The target is the UPF0102 protein CT2262 from Chlorobaculum tepidum: MNAPQWLGAEGEKIAARHLAAKGYRIVARNYRFHRNEIDIIAFDGEALCFIEVKTRASLGKGHPAESVTRSKQKEIARAAAGYLASLDDPWITCRFDVIAVLALSIDERSIRKYEIEHIKAAFMVGDKG

The starting binder is an antibody Fv, numbered sequentially along each chain: VH: QVQLQQSGPRLVRPSQTLSLTCAISGDSSEDYVIIYSWIRQSPSRGLEWLGRTIYEDPDNNKYAVSVESRITVNPDTSRNQFTLQLNSVTPEDTALYYCARTEYSVGSGGYFQYWGQGTLVTVSS VL: QSALTQPASVSGSPGQSITISCTGTSSDIGRYGYVHWYQQHPDKAPKVLLYEVSKRASGVSSRFSGSKSGNTASLTISGLQAEDQADYHCQSGTSGRRRVFGGGTKLTVL

The predicted pose of the binder on its target:
């Protein structure tokens, strides 16, 4: 199902506000490394979190982590490695999260009602399995 | 498999620029961030890391403090190679120079998996 | 840049076990966690022997093992053999995405 581009952008705004309200320190949004992107990069205390935001206009199938394909996980992991390669302190505890934003009602340019689910450590990287 | 082939002059005069090239061949995985480094070896200092480039992000190069004012590492992705330029050399820059490759991922330790064959460079008048 | 401290030389007889130490600081080994070891025979490029403290590179005998405690890493060679005679280098990360090597240890098999 194809979502309009504004829906994803609104979902990311919602996710960013959610993270800030929870005490996360956002350090990057829409970070790019080569052809790969990460929606939000933020600290949860000392843990550096690489966060994929999934916005849906209806109840989706399965768990949000199941909707992040193996290919997408590799893309996120590569962009995360690019980000870490640029830091002065590369031995930061890292975590990969998914935030699911379920738009319960939408209009042309806004999400009016929504539910949000933050899946901490939604997937692991560094294994070839 | 990935192979690194080095080329460049073996004798350089003091105050000149030392230029070395490392050509890359073999298959490469897109699962990793690829980092290329230059490392040199001398009897008095052993192995000494000089600097690195991220092959896909050359604006984020890092260099050893001891040479950072004189060194440039440049990738050339169109020719599948990268270069070392070390300006204003002195006899203390005489060493065996290696290029090396790291396949980096989140959680990896950043070790040098592949090494070139080495190029002995003598700096002398 | 700082070098990690290794003994300059170590010797042993065939069949013995030997240990090569690699000592850094809380700013390198102690902070960055991973230490890597390279074996270098005369007139050859170094090759990775152990990575990420204790993982053996492909084809490396189980006679080679590694450990780390605090700011010190150790390479242990059990059942010493003549072909183990080589230089051994440790390596860590350090501040600014830089790398540092130890001074190297020449292992002589008697």
């Amino acid at each position: 199902m194809n979502a309009p581009q504004w829906l994803g952008a609104e979902g990311e705004k919602i996710a960013a506000r959610h993270l800030a309200a929870k005490g996360y320190r956002i350090v990057a949004r829409n970070y790019r490394f080569h052809r790969n992107e990460i929606d939000i990069i933020a600290f949860d205390g000392e843990a550096l979190c690489f966060i994929e935001v999934k916005t849906r206009a209806s109840l989706g199938k399965g768990h949000p982590a199941e909707s992040v394909t193996r290919s997408k996980q590799k893309e996120i992991a590569r962009a995360a490695a690019g980000y870490l390669a640029s830091l002065d302190d590369p031995w930061i505890t890292c975590r990969f999260d998914v935030i699911a934003v379920l738009a319960l009602s939408i209009d042309e340019r806004s999400i009016r009602k929504y539910e949000i689910e933050h899946i901490k450590a939604a997937f692991m990287v560094g294994d070839k399995g | 498999q990935v192979q690194l082939q080095q080329s460049g002059p073996r004798l350089v005069r003091p105050s000149q620029t030392l230029s070395l090239t490392c050509a890359i061949s073999g298959d490469s995985s897109e699962d990793y961030v690829i980092i290329y480094s230059w490392i040199r070896q001398s009897p008095s200092r052993g192995l000494e890391w000089l600097g690195r480039t991220i092959y896909e992000d050359p604006d984020n190069n890092k260099y050893a403090v001891s040479v950072e004012s004189r060194i440039t590492v440049n990738p050339d992705t169109s020719r599948n190679q990268f270069t070392l330029q070390l300006n204003s050399v002195t006899p203390e820059d005489t060493a065996l120079y290696y290029c090396a490759r790291t396949e980096y991922s989140v959680g990896s330790g950043g070790y040098f998996q592949y090494w070139g064959q080495g190029t002995l460079v003598t700096v002398s008048s | 840049q700082s070098a990690l401290t290794q003994p300059a030389s170590v010797s042993g007889s065939p069949g013995q076990s030997i240990t090569i130490s690699c000592t850094g600081t809380s700013s390198d080994i102690g902070r960055y966690g991973y230490v890597h070891w390279y074996q270098q025979h005369p007139d050859k490029a170094p090759k990775v022997l152990l990575y990420e403290v204790s993982k053996r590179a492909s084809g490396v005998s189980s006679r080679f093992s590694g450990s780390k405690s605090g700011n010190t890493a150790s390479l242990t060679i059990s059942g010493l053999q003549a072909e183990d005679q080589a230089d051994y280098h440790c390596q860590s990360g350090t501040s600014g995405r830089r790398r540092v090597f130890g001074g190297g240890t020449k292992l002589t098999v008697l």

Binder residues carry the label heavy or light, and all others belong to the target. The site centers on a target helix running from Lys74 to Ser86, flanked by Phe33, Cys94 and Phe96. The heavy chain covers this surface, while the light chain meets the following loop, Leu87 to Ile92. The target's tail, Val125 to Gly129, lies alongside. Every structure and change in binding here comes from computation, and none has been checked by experiment.

The first step changes heavy Val33 to Trp and light Arg97 to Leu. The valine rests against the target's Phe33 and Ala81, and the arginine against Ala85 and Leu87. Edited this way, the binder is predicted to bind far less strongly, so the starting design stays. No reliable pose emerges. Tryptophan may be too bulky to fit beside the helix, though the two substitutions are not tested apart.

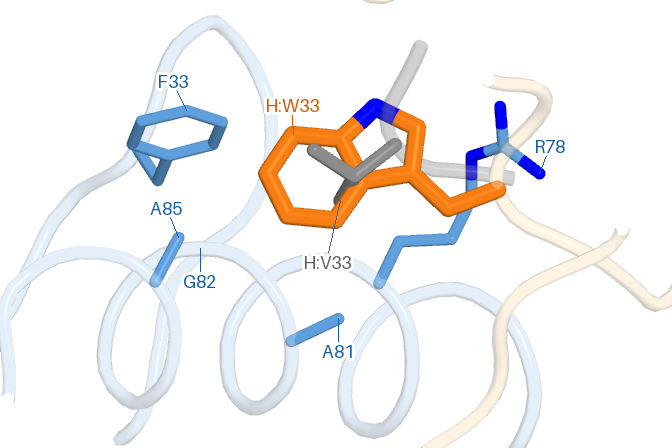
Heavy Val33 to Trp near Phe33 and Ala81, with the old side chain gray, the new one orange and target residues blue. The close-ups each come from a single predicted structure, whose polar contacts are dashed; only those that persist from model to model count as bonds in the text.

The next step takes heavy Val106 to Trp and light Tyr32 to Trp. The valine sits among Ala80, Ala81, Leu84, Cys94, Phe96 and Val125, while the tyrosine touches Pro90 and Trp91. Against the best design so far, the pair likely loses heavily and is dropped. The complex cannot be modelled with confidence. A hydrophobic pocket that closely surrounds valine plausibly has no room for an indole ring.

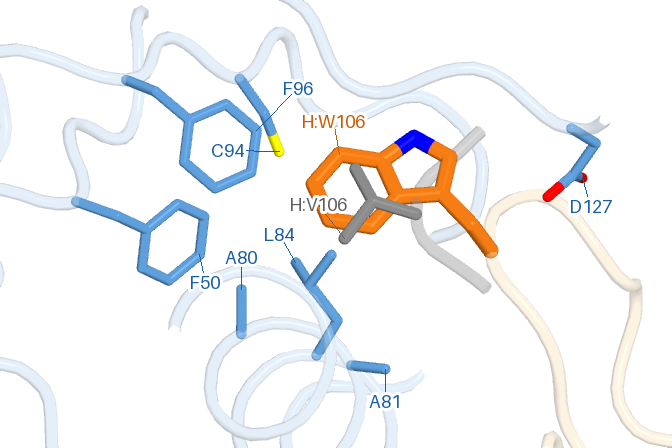
Heavy Val106 to Trp among target Leu84, Cys94 and Phe96.

Heavy Ile54 to Ala shortens a side chain lying on Phe33 and Ala85, and light Arg97 to Asn replaces the one beside Ala85 and Leu87. The predicted hold stays about as it was, and neither is kept. Alanine loses contact, but asparagine hydrogen bonds to the backbone of Ala85 and Leu87 and meets Asp88 and Pro90. A gain on the loop may offset a loss of hydrophobic contact.

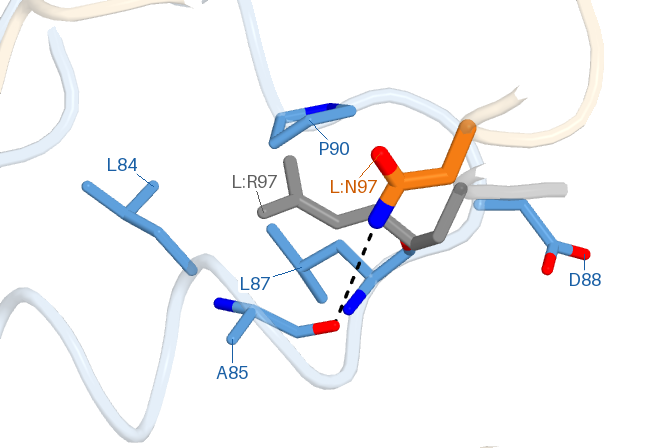
Light Arg97 to Asn beside target Ala85, Leu87 and Asp88.

Heavy Ser108 to Ile alters a residue with no lasting contact, and light Tyr34 to Leu alters one that leans on Trp91. The target is expected to find this a looser partner, so it is set aside. Isoleucine reaches Lys128 and leucine still meets Trp91, but heavy Arg52 and heavy Ile54 let go of Ala85. The weaker grip on the helix may outweigh the new tail contact.

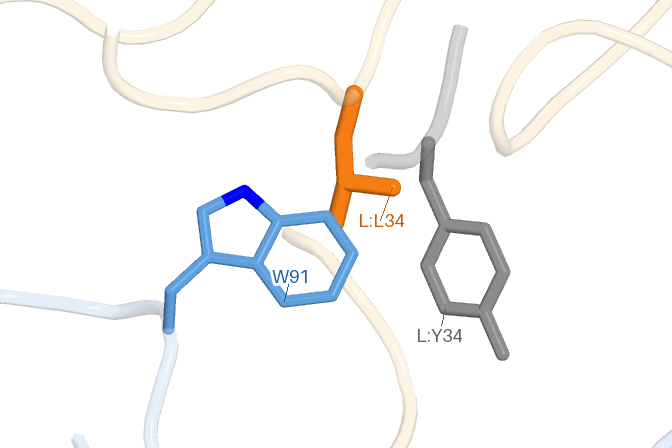
Light Tyr34 to Leu against target Trp91.

Heavy Ile35 to Val and heavy Ile54 to Val each remove one carbon. Only the latter position touches the target, at Phe33 and Ala85. Computed binding is far weaker than for the best design so far, and both isoleucines stay. Heavy Val54 keeps only Phe33, heavy Arg52 loses its bond to Ala85, and light Arg31 loses its salt bridge to Asp89. Small trims may alter how the binding loops sit.

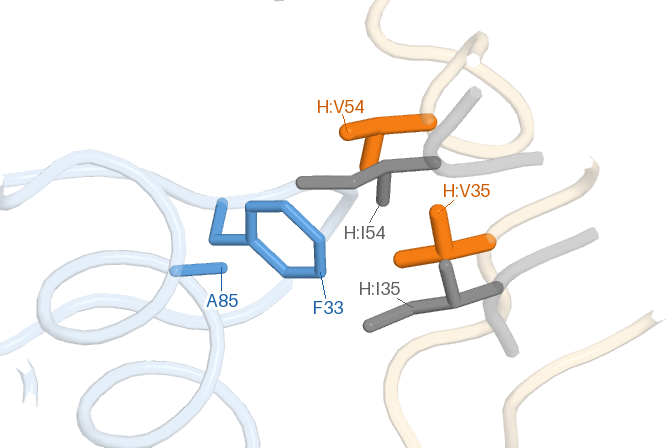
Heavy Ile54 to Val and heavy Ile35 to Val, with target Phe33 and Ala85.

Heavy Arg52 to Leu, light Tyr32 to Ile and light Arg97 to Ile come together. The first residue hydrogen bonds to the Ala85 backbone, the second engages Pro90 and Trp91, and the third touches Ala85 and Leu87. The interface is likely worse, and the set is discarded. Both isoleucines make nonpolar contacts, but hydrogen bonds to Ala85 and Trp91 vanish, suggesting that hydrophobic surface alone does not replace them.

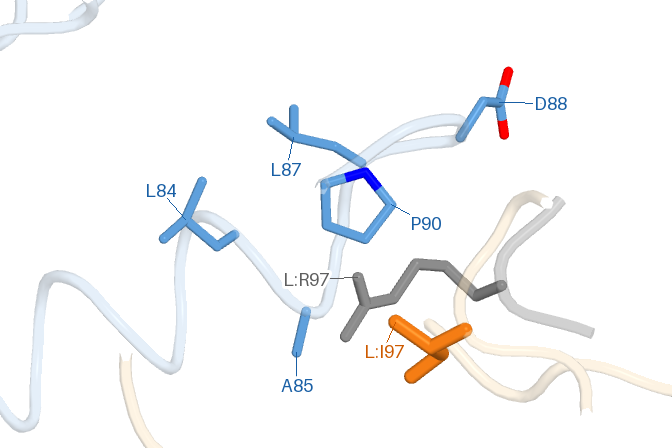
Light Arg97 to Ile near target Ala85 and Pro90.

Heavy Ile54 to Ala returns, now with heavy Tyr104 to Gln. Both original residues cover Ala85, with the isoleucine also on Phe33 and the tyrosine on Ala81. This binder is predicted to bind much less strongly and is not kept. It yields no trustworthy pose. Since the alanine is tolerated in another pairing, suspicion falls on losing the aromatic ring over the helix, or on uncovering Ala85 from both sides.

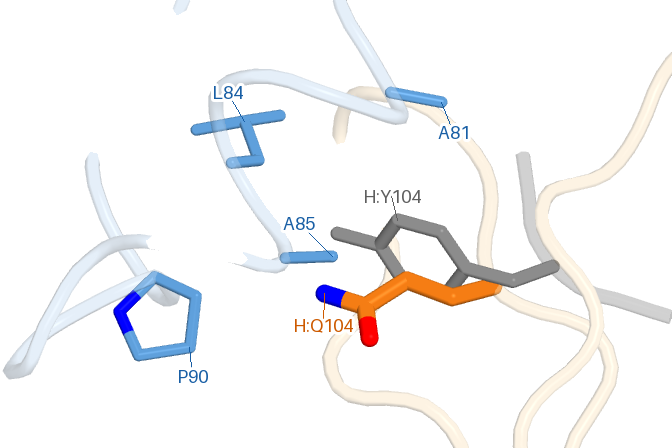
Heavy Tyr104 to Gln over target Ala81, Leu84 and Ala85.

Next come heavy Glu30 to Asp and heavy Ser105 to Tyr. The glutamate bonds to Arg78 through its backbone, and the serine only grazes Ala81. The pair likely wins by a slight margin and becomes the best design so far. Aspartate keeps the same bond, while tyrosine lies along Asp127, Lys128 and Gly129 and hydrogen bonds to the Asp127 backbone. Its longer reach to the tail is the probable source of the gain.

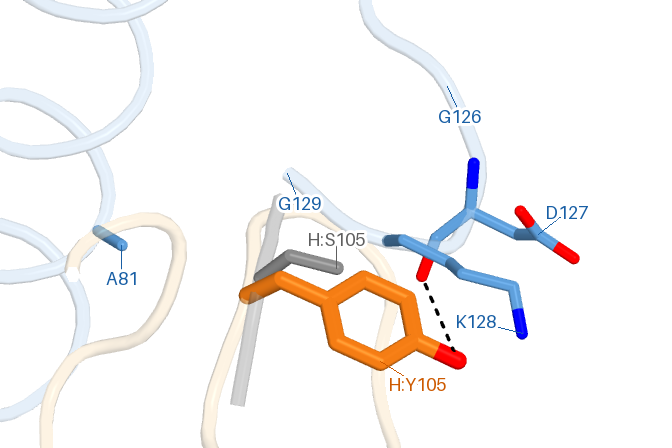
Heavy Ser105 to Tyr beside target Asp127, Lys128 and Gly129.

Heavy Gly107 to Asn and heavy Gly110 to Glu add side chains where CDR-H3 has no stable contact. They leave the predicted hold tighter, and both are carried forward. Asparagine just brushes Ile92 and Cys94, glutamate brushes Pro90, and light Arg97 gains a backbone bond with Asp88. These contacts explain little, but replacing flexible glycines may steady the loop in its bound shape.

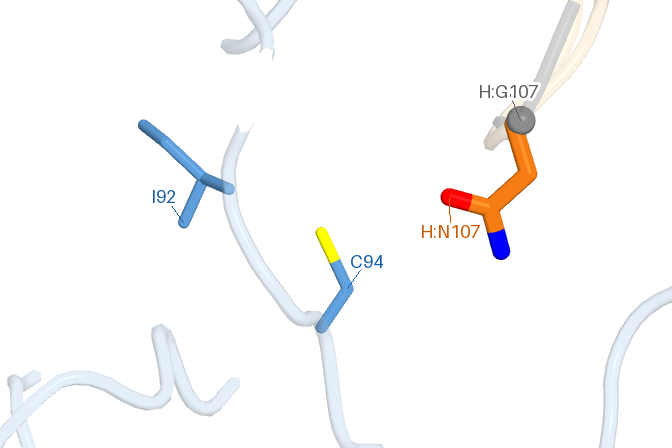
Heavy Gly107 to Asn near target Ile92 and Cys94.

Heavy Tyr36 to Leu, heavy Tyr111 to Glu and light Gly93 to Leu also alter residues without a regular target contact. The target is expected to find this an essentially unchanged partner, and none is adopted. The glutamate forms a salt bridge with Lys128 and the leucine at light 93 skims Pro90. Heavy Tyr105 loses Asp127 and heavy Val106 loses Phe96, however, which may cancel the benefit.

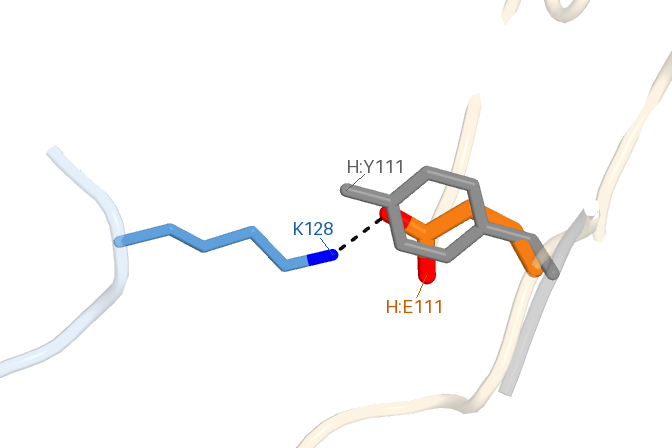
Heavy Tyr111 to Glu beside target Lys128.

Light Gly93 to Leu is then paired with heavy Phe112 to Leu, at another position that does not engage the target. Modelled binding is roughly equivalent, so the best design so far stands. Light Leu93 now rests on Pro90, while heavy Asp30 loses its backbone bond to Arg78. In both pairings, reaching the proline from here seems to add little.

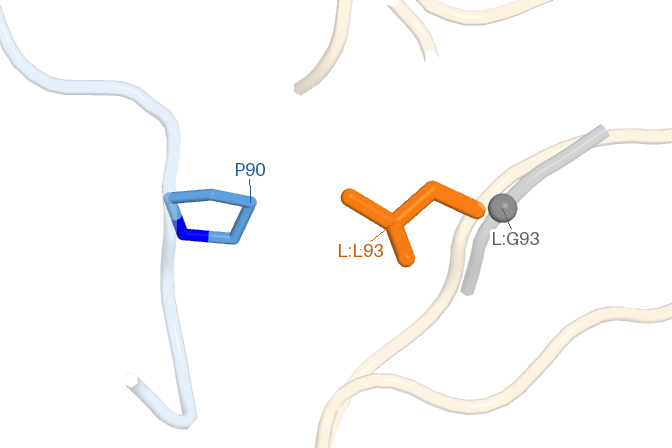
Light Gly93 to Leu next to target Pro90.

Heavy Tyr105 to Asp replaces the ring now lying on Gly126 and Asp127, and light Arg31 to Lys replaces the salt bridge partner of Asp89. The interface is likely worse, and both are rejected. Aspartate pairs with Lys128, but the shorter lysine holds no contact. Keeping a charge does not guarantee keeping its bridge, and an exposed ion pair may be a poor trade for a broad ring.

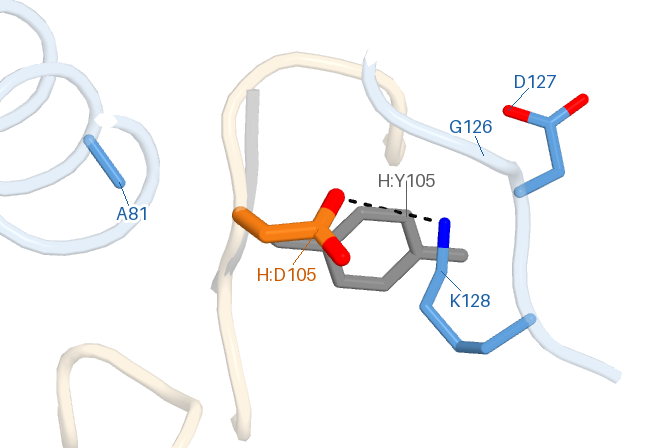
Heavy Tyr105 to Asp near target Gly126, Asp127 and Lys128.

Heavy Val33 to Leu changes the contact with Phe33 and Ala81, and heavy Tyr105 to Ala changes the one with Gly126 and Asp127. The edited binder is predicted to bind far less strongly and is dropped. Leucine adds Gly82, but alanine cannot reach the tail. Heavy Ile54 also leaves Phe33, and heavy Glu56 loses its salt bridge to Arg78. Lost tail contact, crowding by leucine or both could be responsible.

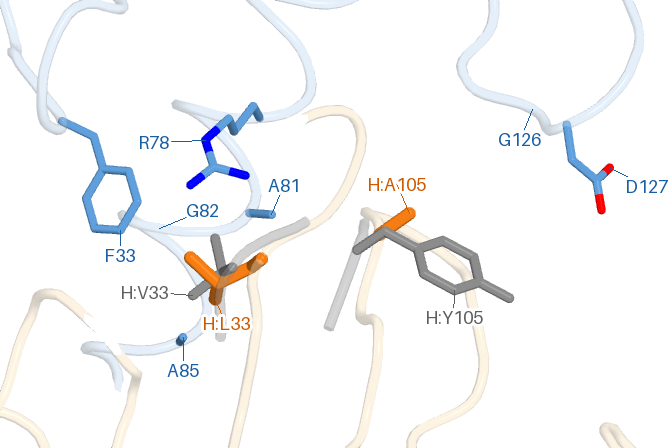
Heavy Val33 to Leu and heavy Tyr105 to Ala, with target Phe33, Ala81 and Asp127.

Heavy Asn60 to Thr alters a residue resting on Ser86, and light Gly96 to Tyr one that faintly touches Asp88. Against the best design so far, the pair likely loses and is left behind. Threonine keeps Ser86, and tyrosine lies against Asp88 with a bond between their backbones. Elsewhere, heavy Asp30 releases Arg78 and heavy Tyr105 releases Asp127, so local gains may cost fit across the site.

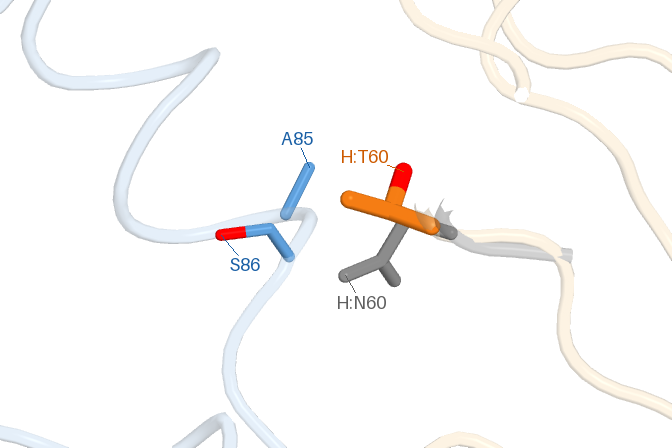
Heavy Asn60 to Thr beside target Ala85 and Ser86.

Light Tyr32 to Lys and light Arg97 to Tyr follow. By now the tyrosine only skirts Asp89 to Trp91, whereas the arginine bonds to the backbone of Leu84, Leu87 and Asp88. The predicted hold is looser, so neither is kept. Lysine engages Trp91, but the new tyrosine retains only Asp88. The missing hydrogen bonds may contribute, as may a lost salt bridge between heavy Glu56 and Arg78.

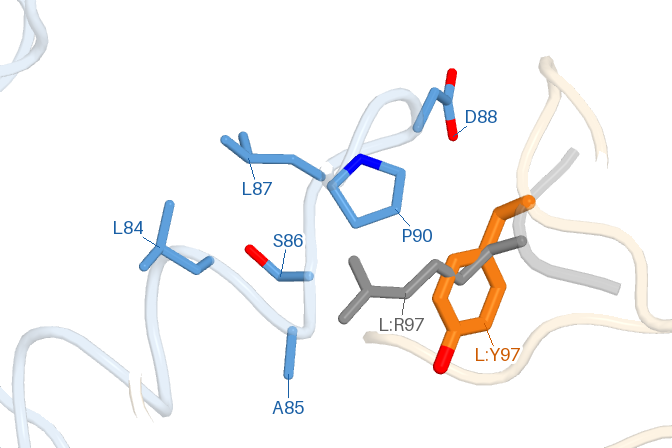
Light Arg97 to Tyr near target Leu84, Leu87 and Asp88.

Another step combines heavy Val33 to Ile, light Arg31 to Tyr and light Arg97 to Leu. The valine touches Phe33 and Ala81, the first arginine pairs with Asp89, and the second bonds to the backbone at the helix end. The target is expected to find this a tighter partner, and all three are carried forward.

Isoleucine adds Arg78 and Gly82 to the valine's contacts. Tyrosine hydrogen bonds to the side chain and backbone of Asp88, covers Pro90 and bonds through its own backbone to Trp91. Leucine settles against Ser86 and Asp88. A closer fit to helix and loop probably repays the arginines' lost bonds, though no single substitution can claim the credit. The leucine's presence here also points to tryptophan as the likelier problem in the first step.

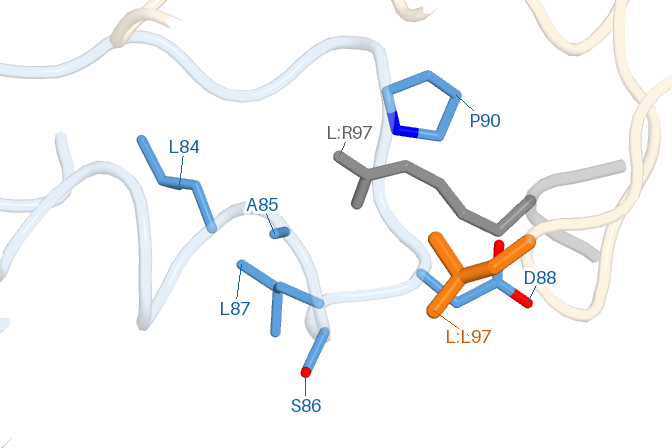
Light Arg97 to Leu against target Ser86 and Asp88.

Heavy Ile33 to Val and light Tyr31 to Arg reverse two of those changes, on the helix and the Asp88 loop, while heavy Asn60 to Asp alters the neighbor of Ser86. Computed binding is weaker, and the best design so far stands. Aspartate gains a hydrogen bond to Ser86, but valine gives up Gly82 and arginine keeps only Pro90. This supports a role for the isoleucine, the tyrosine or both, although the added charge clouds the comparison.

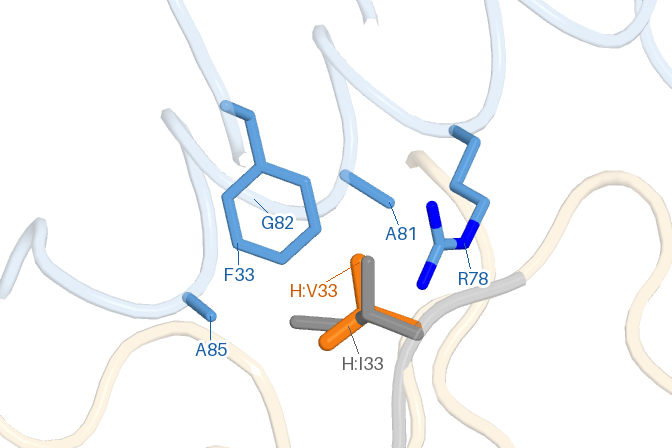
Heavy Ile33 to Val among target Phe33, Arg78, Ala81 and Gly82.

Heavy Asp30 to Gln changes a residue touching Lys74, and light Tyr51 to Asp a framework residue with no settled contact. The interface is likely about equal, and neither is adopted. Glutamine bonds to Arg78 through its backbone, and aspartate forms a salt bridge with Lys128. The cost of stripping water from both charges may consume what the bridge provides.

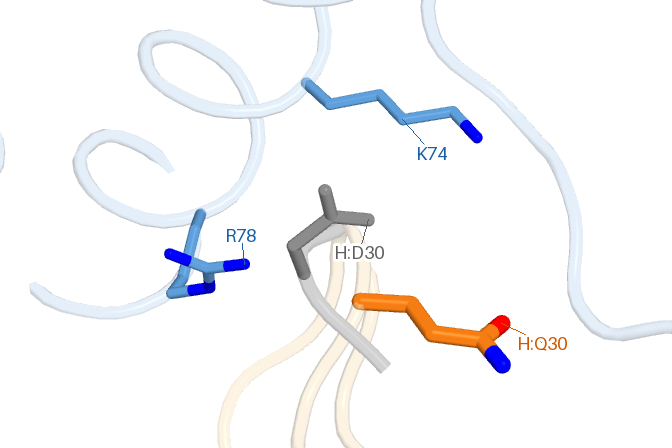
Heavy Asp30 to Gln near target Lys74 and Arg78.

Light Thr94 to Arg replaces a residue that grazes Asp88, and light Leu97 to Asp one that rests on Ser86 and Asp88. With these substitutions the binder is predicted to bind far less strongly, and they are discarded. The pose shifts, both new residues meet Pro90, and heavy Tyr105 slips off Asp127 and Lys128. Repulsion between the new aspartate and the acidic Asp88 and Asp89 is a plausible cause.

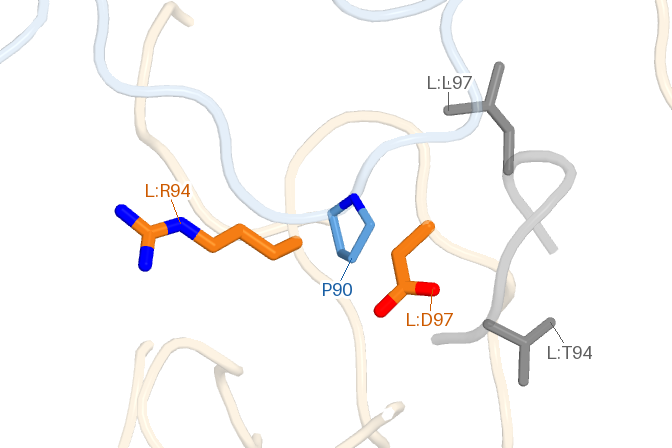
Light Leu97 to Asp and light Thr94 to Arg near target Pro90, with the old binder laid onto the new pose.

The best design overall carries heavy Glu30 to Asp, Val33 to Ile, Ser105 to Tyr, Gly107 to Asn and Gly110 to Glu, with light Arg31 to Tyr and Arg97 to Leu. Its interface is modelled confidently, and it is predicted to bind far better than the start.

Its sequence is: VH: QVQLQQSGPRLVRPSQTLSLTCAISGDSSDDYIIIYSWIRQSPSRGLEWLGRTIYEDPDNNKYAVSVESRITVNPDTSRNQFTLQLNSVTPEDTALYYCARTEYYVNSGEYFQYWGQGTLVTVSS VL: QSALTQPASVSGSPGQSITISCTGTSSDIGYYGYVHWYQQHPDKAPKVLLYEVSKRASGVSSRFSGSKSGNTASLTISGLQAEDQADYHCQSGTSGLRRVFGGGTKLTVL

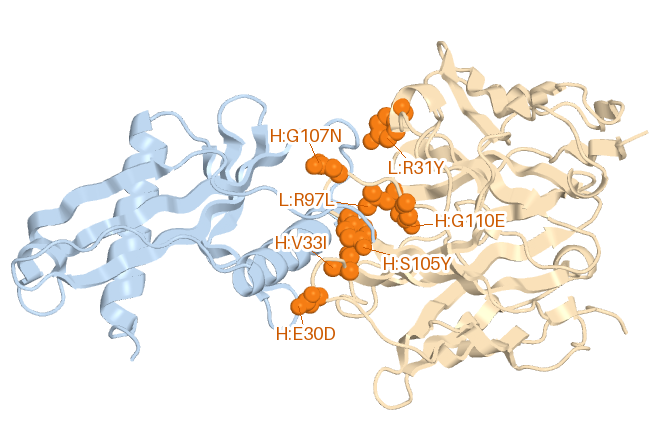
The final complex, with the target pale blue, the binder pale orange and side chains that differ from the start as orange spheres.

For this target, the predictions favor a closely fitted hydrophobic cover over the helix. That means valine at heavy 106 in the pocket by Leu84 and Phe96, tyrosine at heavy 104 over Ala81 and Ala85, and isoleucines at heavy 33 and 54 against Phe33, with heavy Arg52 bonding to the Ala85 backbone. Around this core they favor tyrosine at heavy 105 for the tail, tyrosine at light 31 together with leucine at light 97 for the Asp88 loop, and asparagine and glutamate in place of the glycines at heavy 107 and 110.

Because the substitutions come in groups, each preference is an inference. With that caution, the predictions argue against tryptophan at heavy 33 or 106, smaller replacements for the tyrosines at heavy 104 and 105, trimming heavy 35 and 54 together, and an acid at light 97. None of the designs that add a salt bridge to Lys128 improves predicted binding.